The target was the bacterial flagellar protein FliL.

Target sequence: MVWKSKKGFKWMLLSFVIITFLSACNSEEEVEEPEVIREGPPPLENPQYVDLGTFIVNMPGDKYFLKSSIQIAFNDPIPKAWMQARLPIVKDMLVTHLQTISVEQFDDLRSRPIIKNDIKLRINSLFPNKPQWEDAAPVRKILFSEFYRQ

Starting minibinder: GLSVQAFFDEDGQPLIMVKDKETGELAGAVDLKGEFSNVTPEELKKLLREHKDEELDKKIDEALEILRRAREEDPDNEYIDKAIELLEDVKNN

Modelled complex:
């Protein structure tokens, strides 16, 4: 922010020739390696996160506990705000659902992505059928800082 | 000051999130697969280096522990390796 207002700005005529050379290199740089190399979609301009907190639940059989710390990510602040106003409903659904995950299912590493994607689907199912936004699945990612049994 | 935390998405892919410690406001996040980053990995490393202190270094160590444990469960996941490399680069420089 401040760099554009430095004294170099007063002497832009001298920088004009230098900028012309850099523009030749820079036109290649604007599409340059960082964005092309990533291969994926560009970073979100304004990623939106909601912390759902930590869940500790009994697993079937009452011998083990499942611990999970969850955040959800949106690319649209409107469904984010809608869900933030209704967090107790989301948390109640998650407590109820997490209690159904068996130790055998959890311990099978092939089942972990299936379990996590099911959680994402269940959270997304809580949005209204005719929302004021276009995305039918506004939660774009579900993020776990903890997901284990003890 | 800043805090850093490692997260894993539904497919087990890592995301590194940096927040203002006092306000909780997002300062930067890098999805190592590239779908949900709001900064580049180099920008995140610069941010962490510029605000490095003892508490942040401890948080980096904690995130590294989580990532290394995750690598044991998913040793072929290149994005976990990249997340570890990112934080180790910050810690060592």
């Amino acid at each position: 922010m401040v760099w554009k207002s430095k004294k170099g700005f007063k002497w832009m005529l001298l920088s004009f020739v230098i900028i012309t050379f850099l523009s030749a290199c820079n036109s290649e740089e604007e599409v340059e390696e960082p964005e092309v190399i990533r291969e994926g979609p560009p970073p979100l301009e304004n990623p939106q996160y909601v912390d759902l907190g930590t869940f500790i639940v009994n697993m079937p059989g009452d011998k083990y506990f499942l611990k999970s710390s969850i955040q959800i990510a949106f690319n649209d602040p409107i469904p984010k705000a809608w869900m933030q106003a209704r967090l107790p409903i989301v948390k109640d659904m998650l407590v109820t659902h997490l209690q159904t995950i068996s130790v055998e299912q959890f311990d099978d590493l092939r089942s972990r992505p299936i379990i996590k994607n099911d959680i994402k689907l269940r959270i997304n199912s809580l949005f209204p059928n005719k929302p004021q936004w276009e995305d039918a699945a506004p939660v774009r990612k579900i993020l776990f800082s903890e997901f284990y049994r003890q | 000051g800043l805090s850093v935390q490692a997260f894993f998405d539904e497919d087990g892919q890592p995301l590194i999130m940096v927040k203002d410690k006092e306000t909780g406001e997002l300062a930067g996040a890098v999805d190592l697969k590239g779908e949900f980053s709001n900064v580049t990995p180099e920008e995140l490393k610069k941010l962490l280096r510029e605000h490095k202190d003892e508490e942040l270094d401890k948080k980096i160590d904690e995130a590294l522990e989580i990532l290394r444990r995750a690598r044991e469960e998913d040793p072929d996941n290149e994005y976990i390796d990249k997340a570890i490399e990112l934080l180790e680069d910050v810690k060592n420089n």

Every structure and outcome here was predicted by computer, and none has been tested experimentally.

The first design combined E10Y and F36Q. The binder's Glu10 had formed a salt bridge with target Lys120 and hydrogen-bonded to the backbone of Ile142, while Phe36 rested against target Leu44, Ala73, Arg140 and Lys141. We'd expect this variant to bind far more weakly than the starting design. No reliable pose emerged, so the cause is uncertain, though losing a charge pair and an aromatic surface together could be costly.

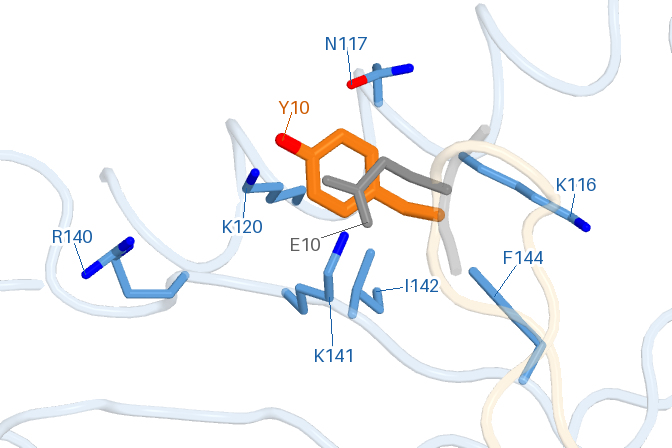
E10Y overlaid on the earlier pose near target Lys120 and Ile142, with the old side chain gray, the new one orange and target residues blue. Dashes in these pictures mark polar contacts in a single prediction; the text follows the consensus of the predictions, so the two can differ.

Next came L26H, at a loop leucine that had leaned on the target's Tyr49. Predicted affinity improved, making this the running best. Histidine kept that contact and added a hydrogen bond to target Gln71. Its flat, polar ring probably suited a spot offering both an aromatic and an amide neighbor.

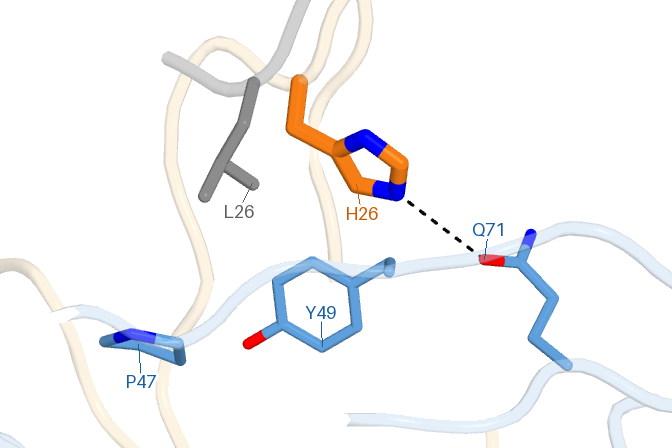
L26H beside target Pro47, Tyr49 and Gln71.

F7Y was paired with E43L. Phe7, on the binder's first strand, had covered target Gln71, Leu143, Phe144 and Ser145; helical Glu43 had no lasting target contact. Modelled binding fell sharply. The complex could not be placed with confidence, leaving it unclear whether the added hydroxyl or the new leucine was responsible.

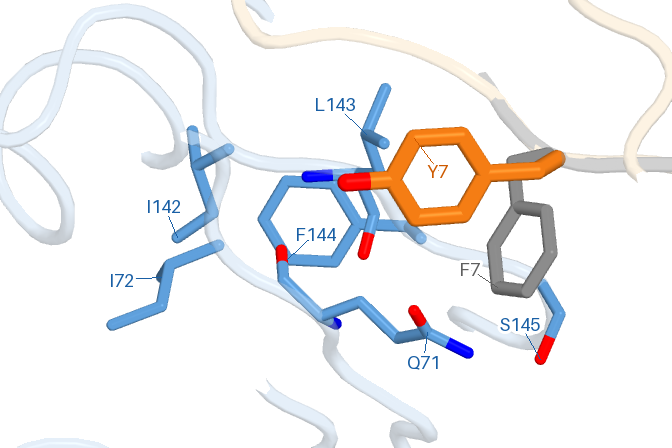
F7Y overlaid on the earlier pose near target Gln71, Leu143, Phe144 and Ser145.

Another design tried L15M and E43N. Leu15, on the binder's second strand, had sat against target Leu143, with Glu43 again uninvolved. Computed affinity worsened greatly, and there was no dependable pose to inspect. Flexible methionine may have fitted less neatly than leucine, or the binder's helix may have needed its glutamate.

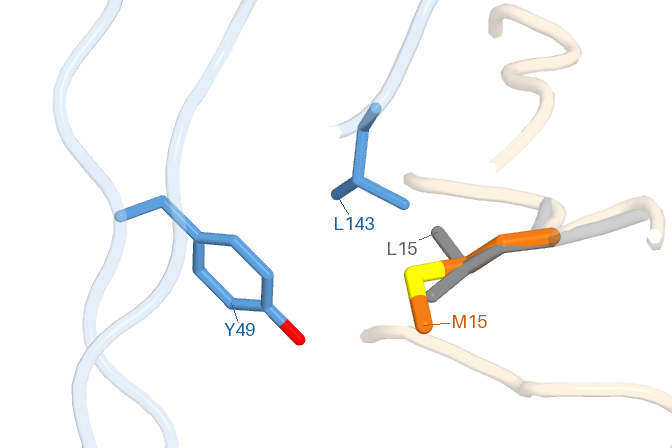
L15M overlaid on the earlier pose near target Tyr49 and Leu143.

M17E and A29K put charges on two binder strands. Both old residues had touched target Tyr49, and Met17 also reached Gln71. The predicted interaction was greatly weakened. Each new side chain hydrogen-bonded to Gln71, but the binder shifted, His26 lost both its partners, and Glu35 lost a salt bridge to target Lys141. The new bonds apparently could not replace the nonpolar fit around Tyr49.

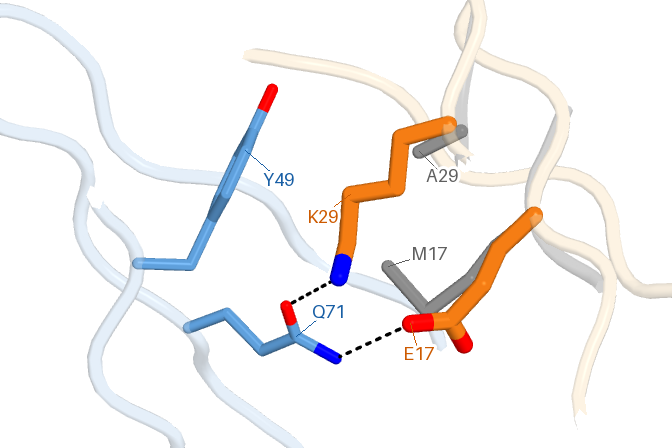
M17E and A29K near target Tyr49 and Gln71, with the old binder overlaid on the new pose.

F7Y returned with E10V, changing the binder's ring on target Leu143 and Phe144 and its link to Lys120 and Ile142. The computed effect on binding was strongly unfavorable. Tyr7 kept its neighbors and hydrogen-bonded to target Gln71. Val10 still touched target Lys116 and Asn117, but lost the salt bridge and both bonds to Ile142. That made valine the likelier culprit, without clearing tyrosine.

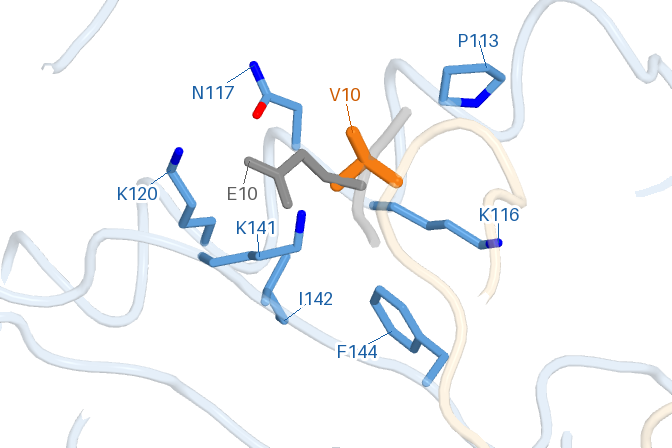
E10V near target Lys116, Asn117, Lys120 and Ile142.

E10Q and E35D altered two binder loop glutamates, which had paired with target Lys120 and Lys141 respectively. We'd expect stronger binding from this design, and it became the running best. Gln10 gave up its salt bridge but kept both bonds to the backbone of target Ile142, suggesting that these mattered more than the charge. Asp35 settled against target Leu44, and the binder's Asp31 took over Lys141. Neither change could be credited alone.

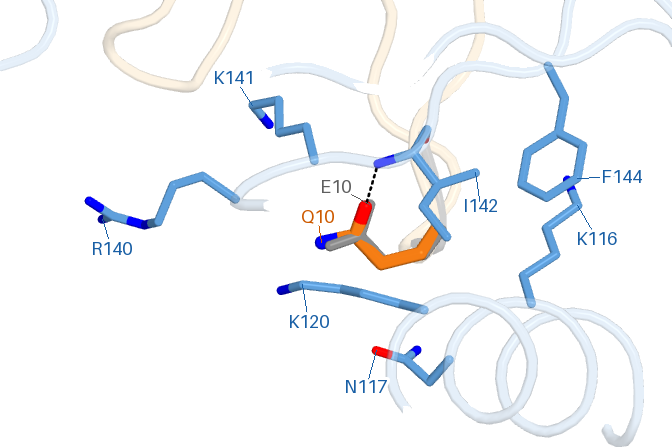
E10Q near target Lys116, Asn117, Lys120 and Ile142.

D11Y replaced a binder loop aspartate that had hydrogen-bonded to the target's Asn117. It severely compromised predicted affinity. Tyrosine only grazed Asn117, and neighboring Gln10 lost both hydrogen bonds to target Ile142. The small, polar aspartate had probably helped hold the loop in position.

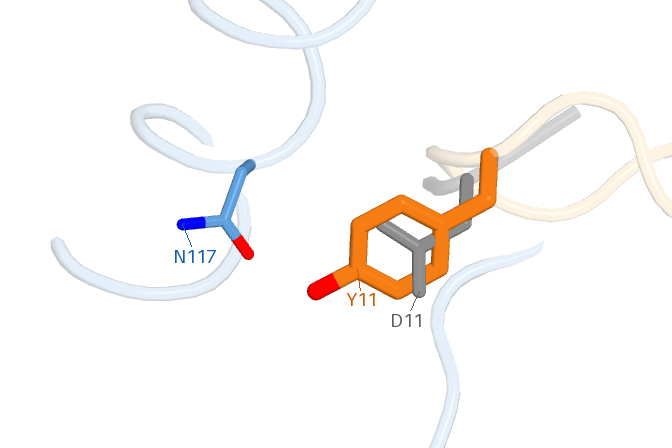
D11Y beside target Asn117.

L15Y and N38T changed the binder residues lying against target Leu143 and Pro47 respectively. Modelled binding dropped steeply. Both new side chains kept those partners, so the contacts did not explain the decline.

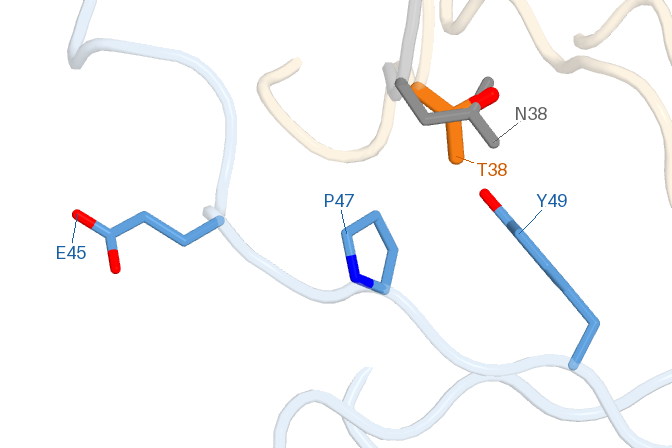
N38T near target Glu45, Pro47 and Tyr49.

D9E lengthened a side chain on the binder's first strand that had formed a salt bridge with target Lys141. Computed affinity was much worse, and no trustworthy pose was found. Since the charge was unchanged, this position seemed to depend on aspartate's shorter reach or shape.

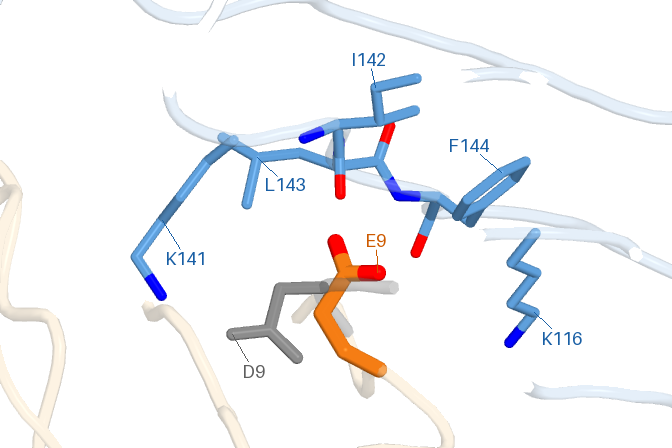
D9E overlaid on the earlier pose near target Lys116, Lys141 and Leu143.

L15Y was then combined with K33G. The binder's Leu15 had touched target Leu143, while Lys33, in a loop, had no persistent partner on the target. The predicted interaction was weakened. Tyr15 reached both Leu143 and Lys141 on the target, but the binder's Gln5 let go of Ser145. The larger ring may have nudged the first strand, although glycine could also have loosened the fold.

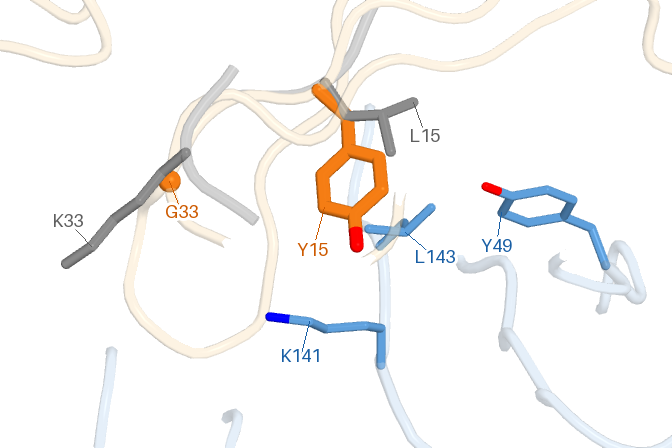
L15Y and K33G, with target Tyr49, Lys141 and Leu143.

Q10H came with D31S. The binder's Gln10 had bonded to the backbone of target Ile142, and Asp31 had paired with Lys141. The modelled effect on binding was unfavorable. His10 kept the Ile142 bonds and touched more of the target, whereas Ser31 made no lasting contact. Losing Asp31 was a plausible cause, even though the binder's Asp35 picked up Lys141.

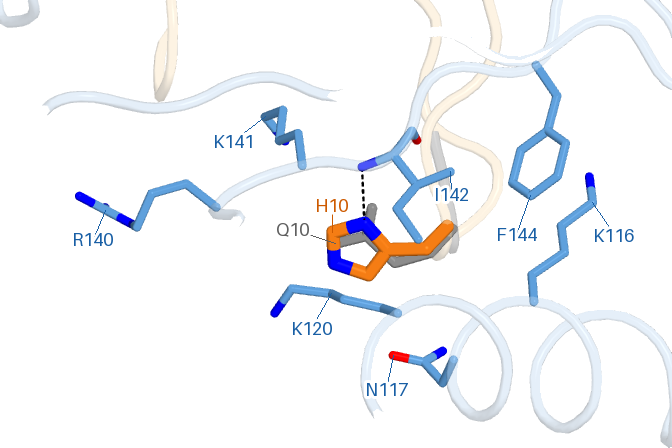
Q10H near target Lys116, Asn117, Lys120, Lys141 and Ile142.

Q10E and L15V restored the binder's original glutamate beside target Ile142 and shortened its leucine on target Leu143. We'd expect much weaker binding than the running best's. The salt bridge to target Lys120 returned, but Val15 scarcely reached Leu143, and the binder's Gln5 and Asp11 lost their hydrogen bonds. Glutamate had been tolerated earlier, so the undersized valine looked more suspect.

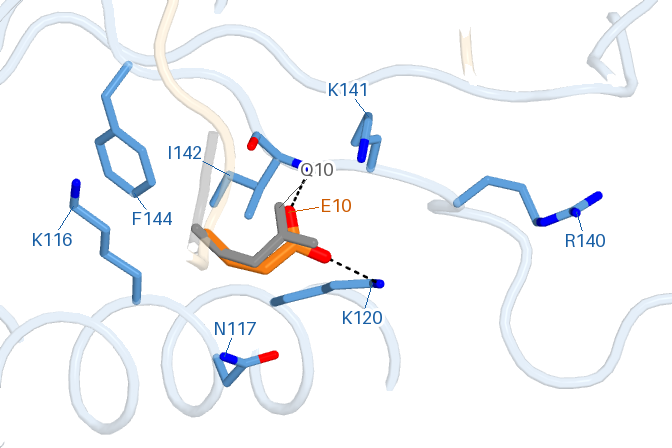
Q10E near target Lys116, Asn117, Lys120 and Ile142.

G12D was tried with N38T. Gly12, on the binder's second strand, had made no steady target contact, and Asn38 had rested on target Pro47. Predicted affinity improved, giving a new running best. Asp12 formed a salt bridge with Lys116 on the target's helix, while Thr38 stayed on Pro47. The binder's Lys19 also switched from target Asp51 to Gln71. The added charge pair was a likely contributor, though it was never tested alone.

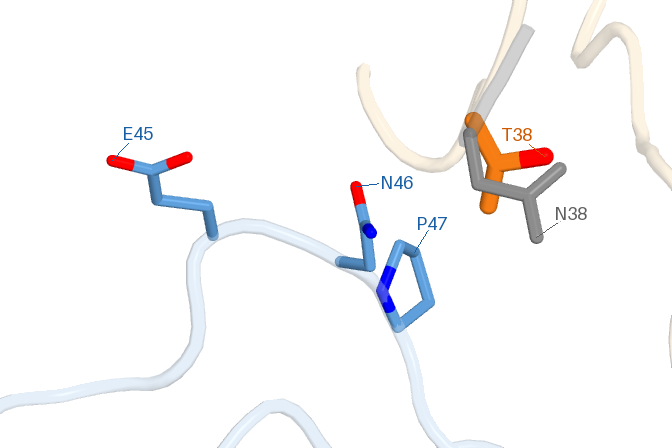
N38T near target Glu45, Asn46 and Pro47.

F8E and Q10K changed two binder residues whose backbones had hydrogen-bonded to a target strand, at Phe144 and Ile142 respectively. Computed binding declined sharply. Neither new residue held on to the target, and the binder's Asp9 moved from target Lys141 to Lys116. Lys10 may have been repelled by the nearby target lysines, while Glu8 may have unsettled the binder's strand.

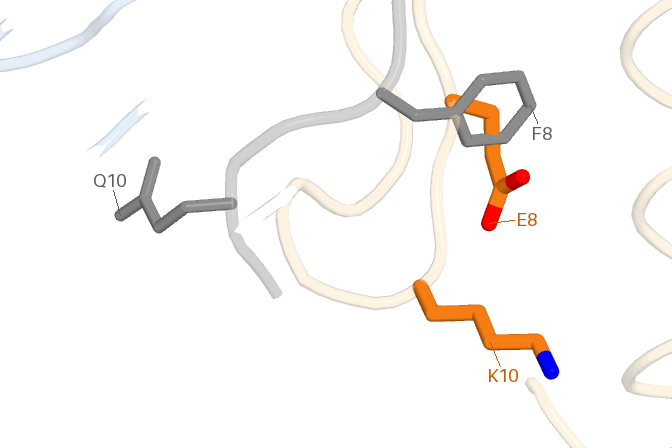
Q10K and F8E, with the old binder overlaid on the new pose and no target residue close enough to draw.

D11S and D12G removed neighboring binder aspartates that had engaged target Asn117 and Lys116 respectively. Modelled affinity worsened greatly. Neither replacement kept a steady contact, and the binder's Gln10 lost a backbone hydrogen bond to Asn117. Glycine had been workable at position 12 before, hinting again that Asp11 mattered.

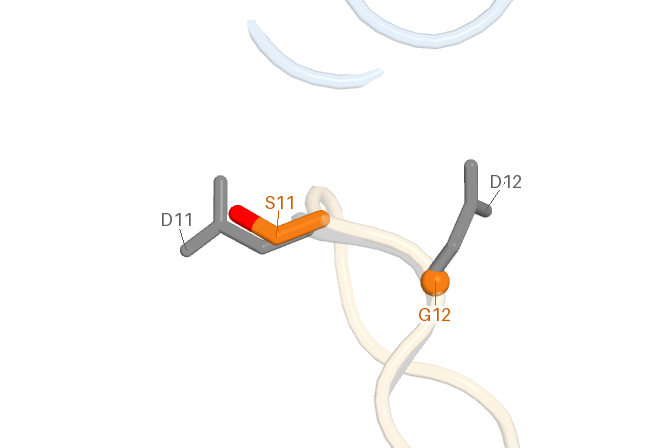
D12G and D11S, with the old binder overlaid on the new pose and no target residue close enough to draw.

The best design overall carried E10Q, G12D, L26H, E35D and N38T. It had a confidently modelled interface and was predicted to bind far better than the starting minibinder.

Final sequence: GLSVQAFFDQDDQPLIMVKDKETGEHAGAVDLKGDFSTVTPEELKKLLREHKDEELDKKIDEALEILRRAREEDPDNEYIDKAIELLEDVKNN

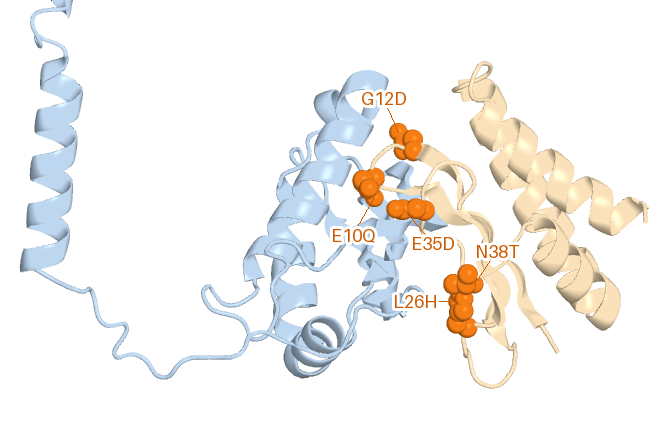
The whole final complex, with the target pale blue, the binder pale orange and changed side chains as orange spheres.

For this target, the predictions favor a binder that lies along the strand running from Lys141 to Ser145, with backbone hydrogen bonds from binder position 8 to Phe144 and from position 10 to Ile142. Glutamine at position 10 appears to suit this arrangement. Short acidic side chains serve the surrounding lysines and amide: binder Asp9 and Asp31 for target Lys141, Asp11 for Asn117, and Asp12 for Lys116.

The predictions also favor keeping the nonpolar contacts, with binder Phe7 and Leu15 on target Leu143, Met17 on Tyr49, and Phe36 near Pro47 and Ala73, although these were only ever changed in pairs with other edits. Histidine is preferred to leucine at binder position 26, beside target Tyr49.

The clearest things to avoid are lengthening the binder's Asp9 and putting a bulky ring in place of Asp11. Paired changes also argue against replacing Leu15, placing charges at positions 17 and 29, or using tyrosine, valine or lysine at position 10. An extra hydrogen bond or salt bridge did not rescue predicted binding when established contacts were lost along the way.